# Reading the interface between a nanobody and an ABM domain

The target is an ABM domain-containing protein from a candidate division KSB1 bacterium.

Target sequence: MTILKLTVFIKPQKRTEFLQAMQSLILAAPPELGCLERAVYQRIDDENAYCCVQIWESQEKMAAHVNTDRFKALLGAIQVLGEKNELSQSVLYPLKAKAEIRP

Starting nanobody, numbered sequentially along the chain: QVQLVESGGGLVQAGGSLRLSCTASGRTFSIYGMAWFRQAPGKEREFLATVFFRSGSTYYMDSVKGRFTISRDKGKNTVYLQMDSLKPEDTAVYYCTAMLDGSYYYDYWGQGTQVTVSS

Predicted starting complex, target first:
């Protein structure tokens, strides 16, 4: 499984526009084949900091998603709405057969 | 490498219409999408609308939805903005911008065209 993470710091006066873009371009659209989970989180300590997380069954399907019109519209829009952004990916490794996640 | 030229700006009375156009030119390039932005004096640049060239999909901000229409001509590497029911608040410099294939960002910007709406 692969995690796609988009971290965004939005200009305060642009937050409403950003939320509209996220809803219209990502959350309202049906999930693509191979998308297992997606959510948008706001930092509790920074109302202008957001994290969009998607979990994909494979890197190939995640890479296909990143090249869609819808995803590129979102990234293009945040270029002007945000102060900075970071797009990253990670591979999920089970810690043990029972997914022990505690330290 | 890619240059964008806007045209169609000018002075118009409130309630009037204008059509802006913007053509991309340069060496070997392929447009993924084009967009319109504007900047009023003393304000930050505002996103208005985008169109993607392959699909024709469009996206509008609420401030202009229903009054402005974005369209493209793929063969001419040109984007249009039809502006109807213009208000004095629409007075701004209007910029076109382009995203090329293989990019995630609007990297190319025109010089802008002035639109002035008088009451």
């Amino acid at each position: 499984m692969t995690i796609l993470k988009l971290t965004v710091f939005i200009k305060p006066q642009k937050r409403t526009e950003f939320l509209q873009a996220m809803q219209s371009l990502i959350l309202a659209a049906p999930p693509e084949l191979g998308c297992l989970e997606r959510a948008v989180y706001q930092r509790i300590d920074d109302e202008n900091a957001y994290c969009c997380v998607q979990i994909w069954e494979s890197q190939e399907k995640m890479a296909a998603h990143v090249n869609t019109d819808r995803f590129k519209a979102l990234l293009g829009a945040i270029q002007v709405l945000g102060e900075k952004n970071e797009l990253s990916q990670s591979v999920l490794y089970p810690l043990k057969a029972k997914a022990e996640i505690r330290p | 490498q890619v240059q964008l030229v806007e045209s169609g700006g000018g002075l118009v009375q409130a309630g009037g219409s204008l059509r802006l156009s913007c053509t991309a030119s340069g060496r070997t390039f392929s447009i993924y999408g084009m967009a319109w932005f504007r900047q009023a004096p003393g304000k930050e640049r505002e996103f208005l609308a985008t169109v993607f060239f392959r699909s024709g999909s469009t996206y509008y901000m609420d401030s202009v939805k229903g009054r402005f229409t974005i369209s493209r001509d793929k063969g001419k590497n040109t984007v249009y903005l039809q502006m109807d029911s213009l208000k004095p608040e629409d007075t701004a410099v209007y910029y076109c911008t382009a995203m090329l294939d293989g990019s995630y960002y609007y990297d190319y910007w025109g010089q802008g065209t002035q639109v002035t709406v008088s009451s």

All structures and effects here are computed rather than measured, with each effect drawn from a comparison of predicted interfaces.

## The aromatic residues of the binding loops

What happens when two of the nanobody's tyrosines change together, in Y32H+Y106F? Predicted affinity falls, and the starting design remains the incumbent, the best design so far. In that design, Tyr32 of CDR1 hydrogen-bonds to the target's Asp69 and Asn67 backbone and rests against its Lys72. Tyr106 of CDR3 covers target Gly76 and makes a backbone hydrogen bond to Gln79. The candidate cannot be placed reliably on the target, so neither substitution can be singled out.

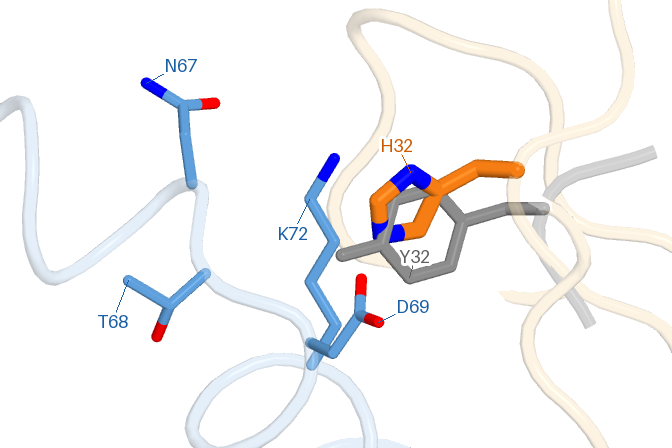
Y32H beside target Asn67, Asp69 and Lys72, with the old side chain in gray, the new one in orange and target residues in blue. The close-ups each come from a single predicted structure, whose polar contacts are dashed; a bond that most other predictions lack is treated as absent in the text.

How does Y59F+G102H+Y105S fare? It comes out behind in the prediction. The binder's Tyr59, in CDR2, leans on target Leu25. In CDR3, Gly102 has no lasting contact, while Tyr105 lies against target Gln79 and hydrogen-bonds to Asn85. Serine may be too short to replace that tyrosine, or the loop may need glycine's flexibility, but the candidate's position is too uncertain to tell.

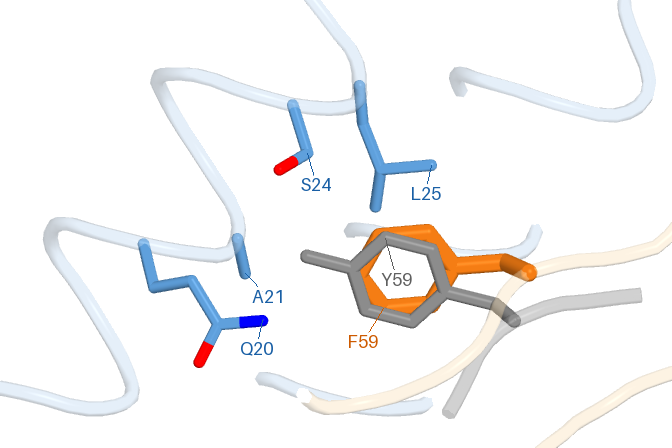
Y59F near target Gln20, Ala21, Ser24 and Leu25.

What about trading a CDR2 ring for a branched side chain, with F52I alone? The predicted effect is negative. The binder's Phe52 lies across target Asp69, Lys72 and Ala73, and with isoleucine no dependable binding arrangement emerges. Both residues are hydrophobic, which suggests that shape matters here: a flat ring can cover a helix surface differently from a branched chain.

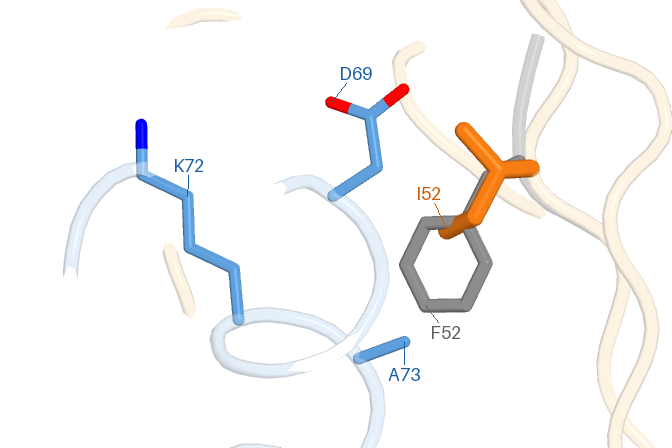
F52I facing target Asp69, Lys72 and Ala73.

Suppose CDR2 gains two rings and CDR3 gives one up: where does S55Y+S57Y+Y104I land? It is predicted to weaken binding. The incumbent's Ser55 hydrogen-bonds to target Asp69, which Ser57 only grazes, and its Tyr104 nestles against target Val66, Lys72 and Leu75. Crowding in CDR2 and poorer packing in CDR3 are both plausible, and without a trustworthy model of the complex they cannot be separated.

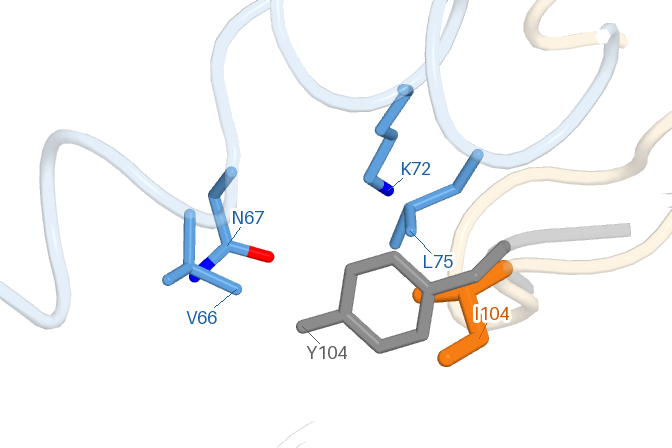
Y104I, overlaid on the incumbent's pose, with target Val66, Asn67, Lys72 and Leu75.

What follows from changing three aromatic residues at once, in F52Y+Y104H+Y106I? Predicted affinity falls, and the nanobody's placement is unclear. The substitutions add a hydroxyl to the ring over target Ala73, put a smaller, more polar ring by target Val66 and Leu75, and remove the ring over target Gly76. Any of these could disturb packing along this helix.

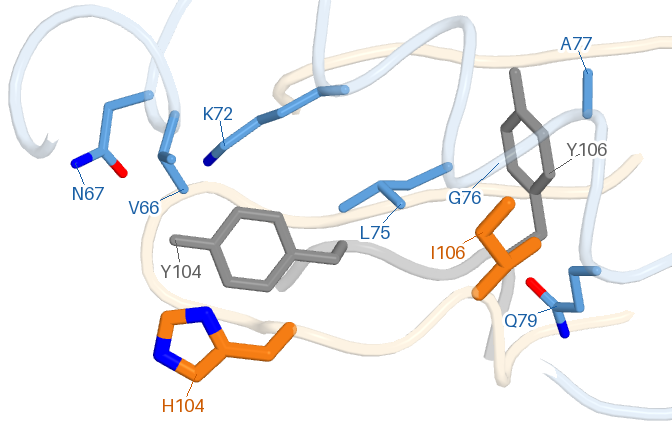
Y104H+Y106I, superimposed on the incumbent's pose, with target Val66, Lys72, Leu75, Gly76 and Gln79.

How does the interface respond to the new charges of Y32R+S55E+S103D? The predicted effect is negative. On paper, the binder's Arg32 could pair with target Asp69, and its Asp103 with target Lys72, to which Ser103 makes a backbone hydrogen bond. Yet Arg32 would also approach the positive Lys72, and Glu55 the negative Asp69. No convincing complex emerges to settle the matter. In general, a buried charge repays the cost of shedding water only when its partner is well placed.

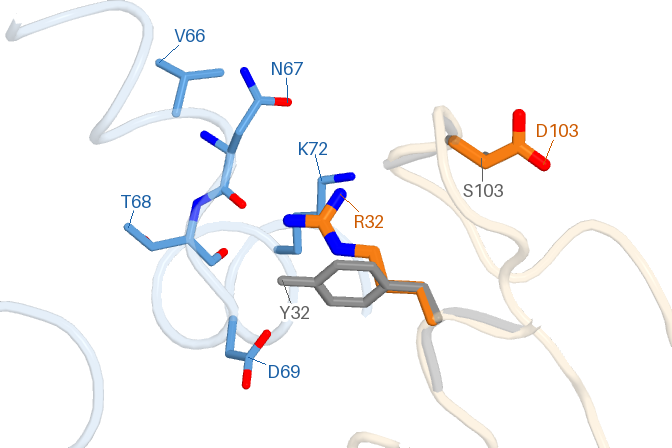
Y32R+S103D, laid over the incumbent's pose, with target Asn67, Asp69 and Lys72.

What does Y106F do by itself? It comes out behind in the prediction. Only a hydroxyl is removed, yet the complex is no longer modelled with confidence. The old contacts do not explain this, since phenylalanine could still cover target Gly76 and offer its backbone to Gln79.

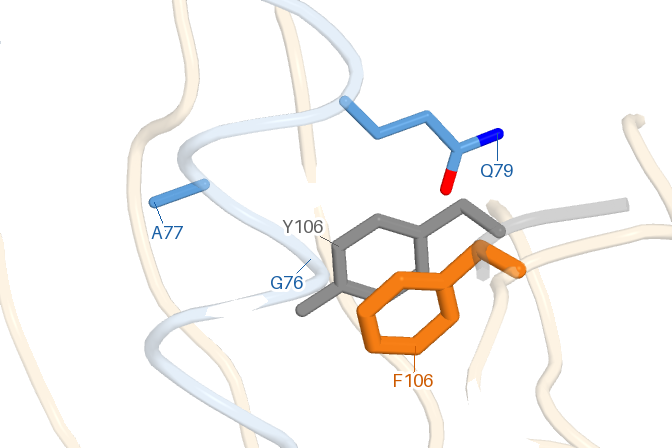
Y106F beside target Gly76, Ala77 and Gln79.

## CDR2 and CDR3 along the target helices

What if CDR2 takes an acid and a ring, in S55D+S57F? Predicted affinity rises, and this candidate becomes the incumbent. Where the binder's Ser57 hardly reached the target, Phe57 now lies against target Leu25, Asp69 and Arg70, spanning two helices. Framework Asp62 also gains contact with target Gln20. The binder's Asp55 looks less comfortable, trading serine's hydrogen bond for a like charge beside target Asp69. The new packing is the likelier source of the gain, though the two substitutions are not separated here.

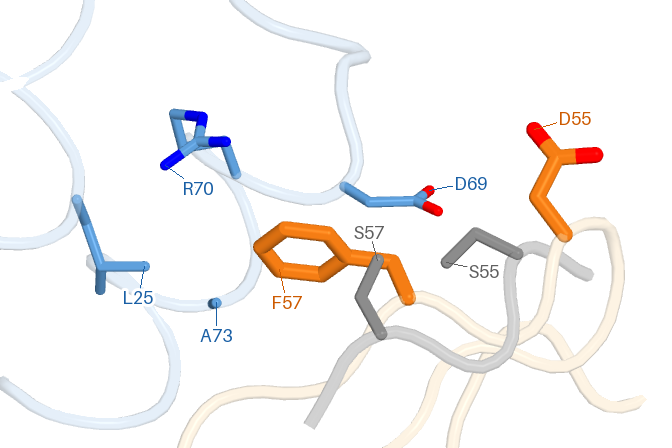
S55D+S57F with target Leu25, Asp69, Arg70 and Ala73.

With Asp55 and Phe57 carried forward, how does F52Y+Y105M compare? It finishes far behind in the prediction, with no reliable placement. Methionine gives up the tyrosine that touches target Leu75 and Gln79 and hydrogen-bonds to Asn85. At binder position 52, a hydroxyl may fit poorly against target Asp69, Lys72 and Ala73, but both candidates with Tyr52 carry other substitutions too.

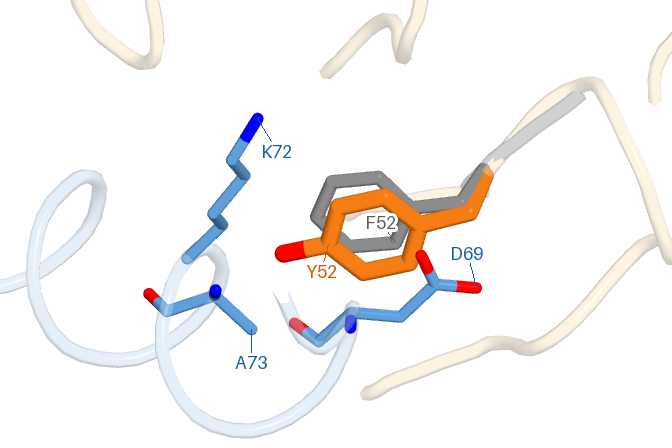
F52Y, overlaid on the incumbent's pose, with target Asp69, Lys72 and Ala73.

What is the effect of F57H+Y59K+S103T? Predicted affinity falls sharply. The incumbent's Phe57 and Tyr59 share target Leu25, and Tyr59 also covers target Ala21 and Ser24. Histidine and lysine probably suit this largely nonpolar patch poorly. Threonine also adds a branch where the binder's backbone bonds to target Lys72, and the candidate's uncertain placement leaves each contribution open.

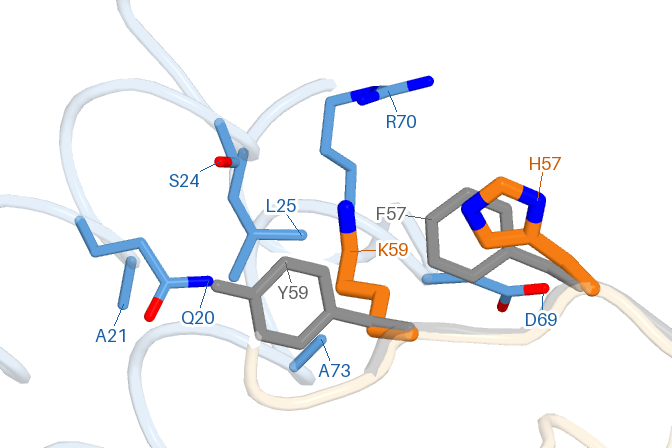
F57H+Y59K, superimposed on the incumbent's pose, with target Ala21, Ser24, Leu25, Asp69 and Arg70.

How does Y106F behave on this incumbent? Predicted affinity is essentially unchanged, so Tyr106 stays. The binder's Phe106 keeps the contact with target Gly76 and the backbone bond to Gln79, and it also rests against Gln79. Binder Thr50 gains contact with target Ala73. The hydroxyl appears dispensable here although its removal was unfavorable earlier, so the effect depends on the surrounding design.

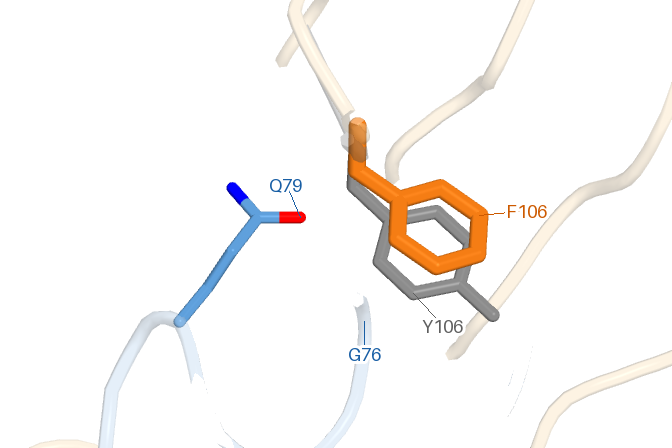
Y106F with target Gly76 and Gln79.

What comes of placing opposite charges side by side in CDR3, with S103D+Y104R? The pair is predicted to weaken binding greatly, and no clear binding mode remains. The incumbent's Ser103 bonds through its backbone to target Lys72, while its Tyr104 fits against target Val66, Lys72 and Leu75 and hydrogen-bonds to Asn67. Arginine would remove that ring and bring a positive charge near the lysine, a plausible cost, although Asp103 may contribute.

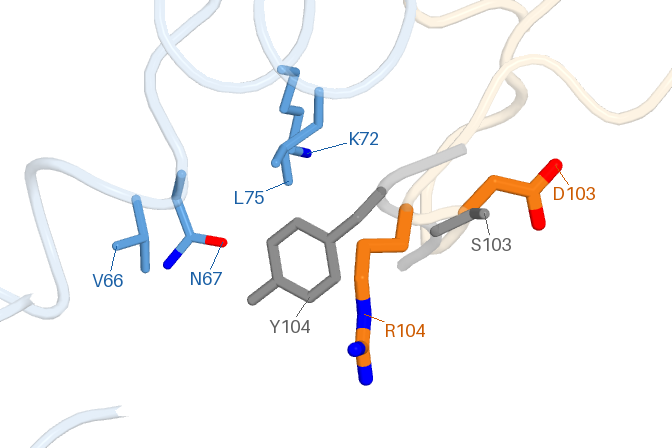
S103D+Y104R near target Val66, Asn67, Lys72 and Leu75.

What does removing one methyl group from CDR2 do, in T50S? The predicted effect is strongly positive, and Ser50 joins the incumbent. Threonine and serine both merely brush target Ala73, so the direct contact does not explain it. The differences lie elsewhere: binder Tyr32 gains a hydrogen bond to the backbone of target Asp69, and binder Tyr59 gains one to the backbone of target Ala21 along with contact at Ala77. Binder Tyr105 loses its bond to target Asn85. Perhaps the smaller residue lets its neighbors settle more closely onto the helices.

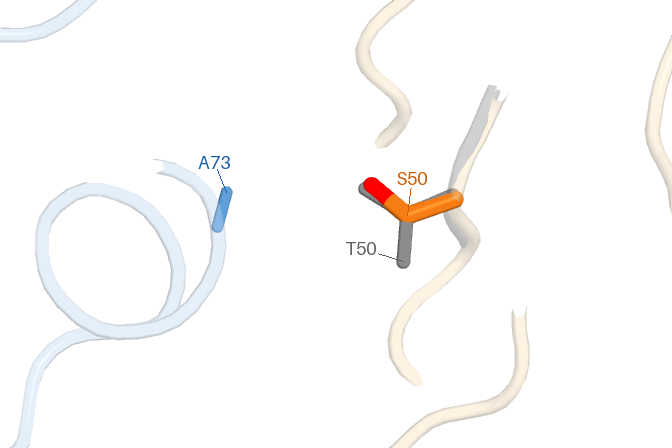
T50S opposite target Ala73.

## The loops around target Asp69, Lys72 and Gln79

How does Y32T+Y106F fare once Ser50 is in place? It is predicted to strengthen binding, and both substitutions are kept. The binder's Phe106 makes the same contacts as the tyrosine did. Its Thr32 hydrogen-bonds to target Lys72 and gives up the old ring's bonds to Asn67 and Asp69, which CDR2 takes over. Binder Arg54 now bonds to the backbone of target Asn67, and the backbones of Arg54 and Asp55 both bond to target Asp69.

In exchange, Arg54 loses a salt bridge to Asp69, and binder Ser103 and Tyr104 lose their bonds to target Lys72 and Asn67, respectively. A smaller residue at position 32 may make room for this rearrangement, but the gain belongs to the pair.

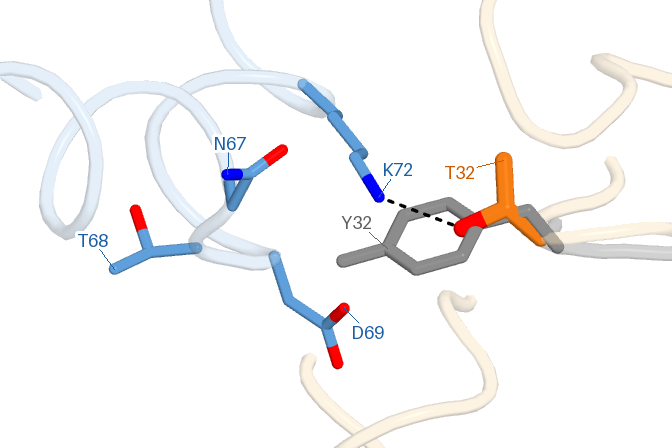
Y32T beside target Asn67, Thr68, Asp69 and Lys72.

What happens when two phenylalanines turn polar, in F52R+F106S? Predicted affinity falls steeply, and the complex cannot be modelled reliably. Arginine puts a charge where the binder's Phe52 lay against target Lys72 and Ala73, even if Asp69 offers a possible partner. Serine could keep the backbone bond to target Gln79 but would cover little of Gly76. Lost packing at either site is a reasonable reading.

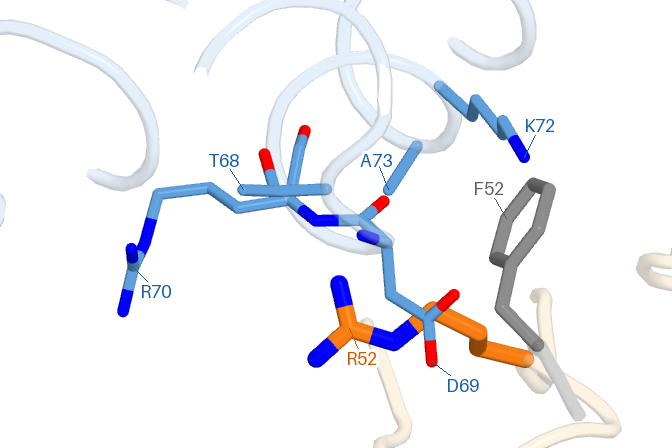
F52R, laid over the incumbent's pose, with target Asp69, Arg70, Lys72 and Ala73.

Where does Y104M+F106T, which replaces two CDR3 rings, come out? It is far behind in the prediction, without a dependable placement. By now the binder's Tyr104 touches target Val66, Phe71, Lys72 and Leu75 and hydrogen-bonds to the Val66 backbone. A methionine side chain is hydrophobic but cannot donate that bond, and threonine offers target Gly76 and Gln79 less surface than Phe106. Either loss could matter.

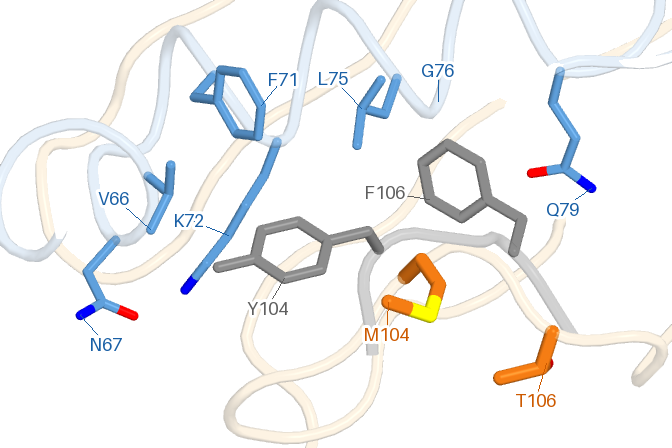
Y104M+F106T, overlaid on the incumbent's pose, with target Val66, Phe71, Leu75, Gly76 and Gln79.

What about G33A+D55S, which adds a methyl group in CDR1 and restores a CDR2 serine? The predicted effect is negative. Binder position 33 has no steady contact either way. Ser55 removes the like charge beside target Asp69 and hydrogen-bonds to it, and binder Tyr104 regains its bond to target Asn67. However, binder Arg54 loses its bonds to target Asn67 and Asp69, and binder Thr32 its bond to target Lys72. Either substitution may shift the loops enough to outweigh the relief of an apparent repulsion.

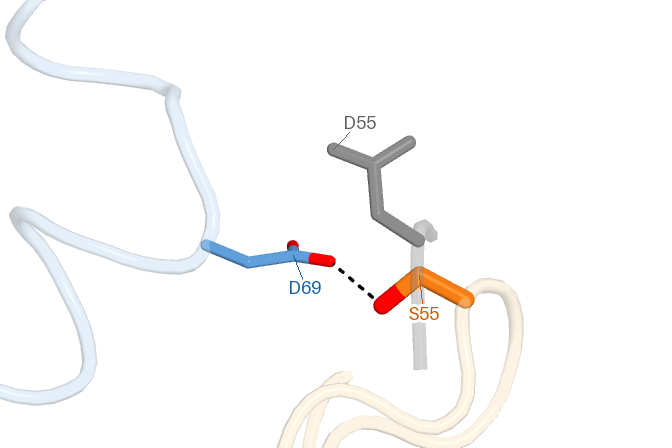
D55S next to target Asp69.

What does T32H do on its own? It is predicted to weaken binding markedly. The binder's His32 looks well accommodated, hydrogen-bonding to target Asp69 and leaning on Lys72, and binder Ser103 recovers its backbone bond to that lysine. But binder Arg54 loses its backbone bond to Asp69, and binder Tyr104 loses both its bond to the target's Val66 backbone and its contact with Phe71. The larger residue seems to make its own contacts at its neighbors' expense.

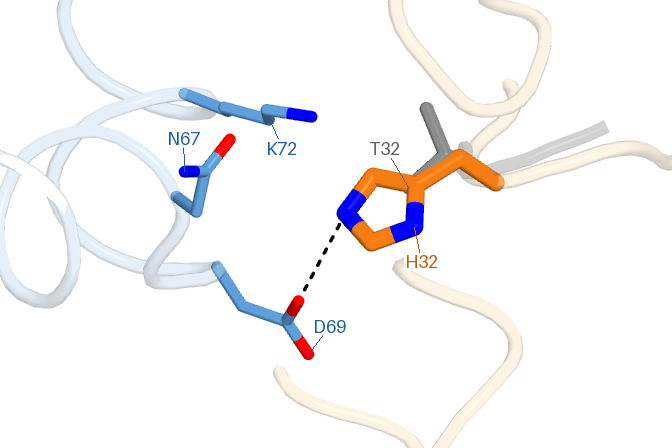
T32H with target Asn67, Asp69 and Lys72.

How does one substitution in each loop, M34T+Y59F+Y105L, play out? It comes out ahead in the prediction, and all three are kept. Binder position 34 makes no steady contact before or after. Phe59 gives up tyrosine's hydrogen bonds to target Gln20 and the Ala21 backbone while still covering Ala21, Ser24, Leu25 and Ala77. Leu105 preserves the contact with target Gln79, and binder Thr32 loses its bond to target Lys72. These contacts do not explain the gain, though they suggest that the lost bonds are not essential.

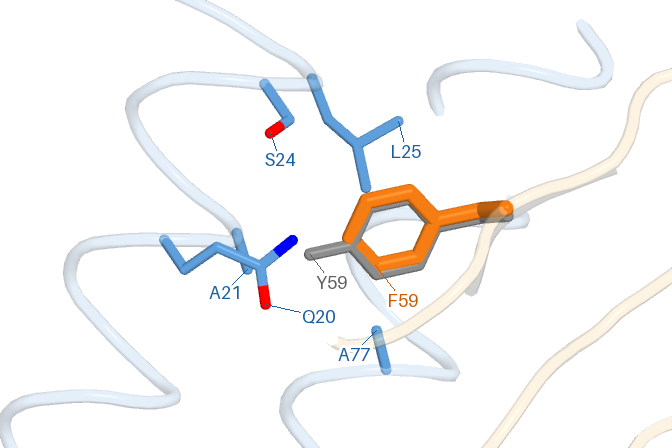
Y59F among target Gln20, Ala21, Ser24, Leu25 and Ala77.

## The whole interface

This last incumbent is the best design overall. It carries Y32T+M34T+T50S+S55D+S57F+Y59F+Y105L+Y106F, has a confidently modelled interface, and is far ahead of the start in the prediction.

Final sequence: QVQLVESGGGLVQAGGSLRLSCTASGRTFSITGTAWFRQAPGKEREFLASVFFRDGFTFYMDSVKGRFTISRDKGKNTVYLQMDSLKPEDTAVYYCTAMLDGSYLFDYWGQGTQVTVSS

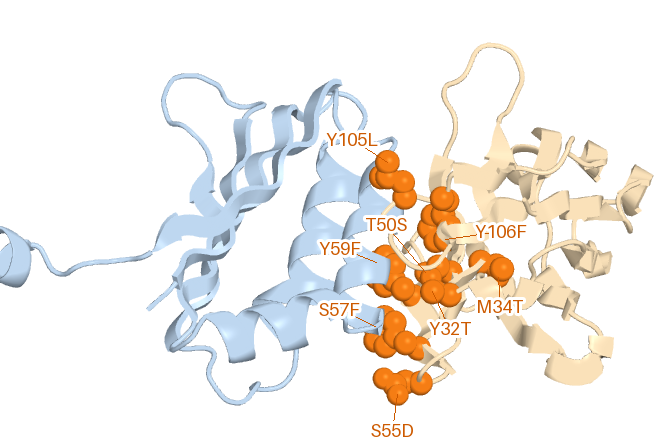
The final complex, with the target in pale blue, the binder in pale orange and the side chains that differ from the start as orange spheres.

What, then, does this target want from a binder? The predictions favor aromatic rings laid across its helices. The binder's Phe52 covers target Asp69, Lys72 and Ala73, and its Phe57 and Phe59 share the patch around target Leu25. Binder Tyr104 supplies a ring for target Phe71 and Leu75 and a hydrogen bond to the Val66 backbone. At binder position 106 they favor a ring over target Gly76, with the hydroxyl's value depending on context, while leucine suffices at 105. The framework adds contacts that no candidate tests, including Phe37 on target Val80, Phe47 on target Ala77 and a salt bridge from Glu44 to target Lys11.

Around those rings, the predictions favor small residues: serine over threonine at binder position 50 and threonine over histidine at 32, each shown by a single substitution. They also favor keeping the backbones of binder Arg54 and Asp55 bonded to target Asp69, despite the neighboring like charge. They disfavor isoleucine at 52 and, on evidence from combined substitutions, charged or small polar replacements for the rings that remain at the interface. They also argue against a new local contact that costs the neighboring loops their fit.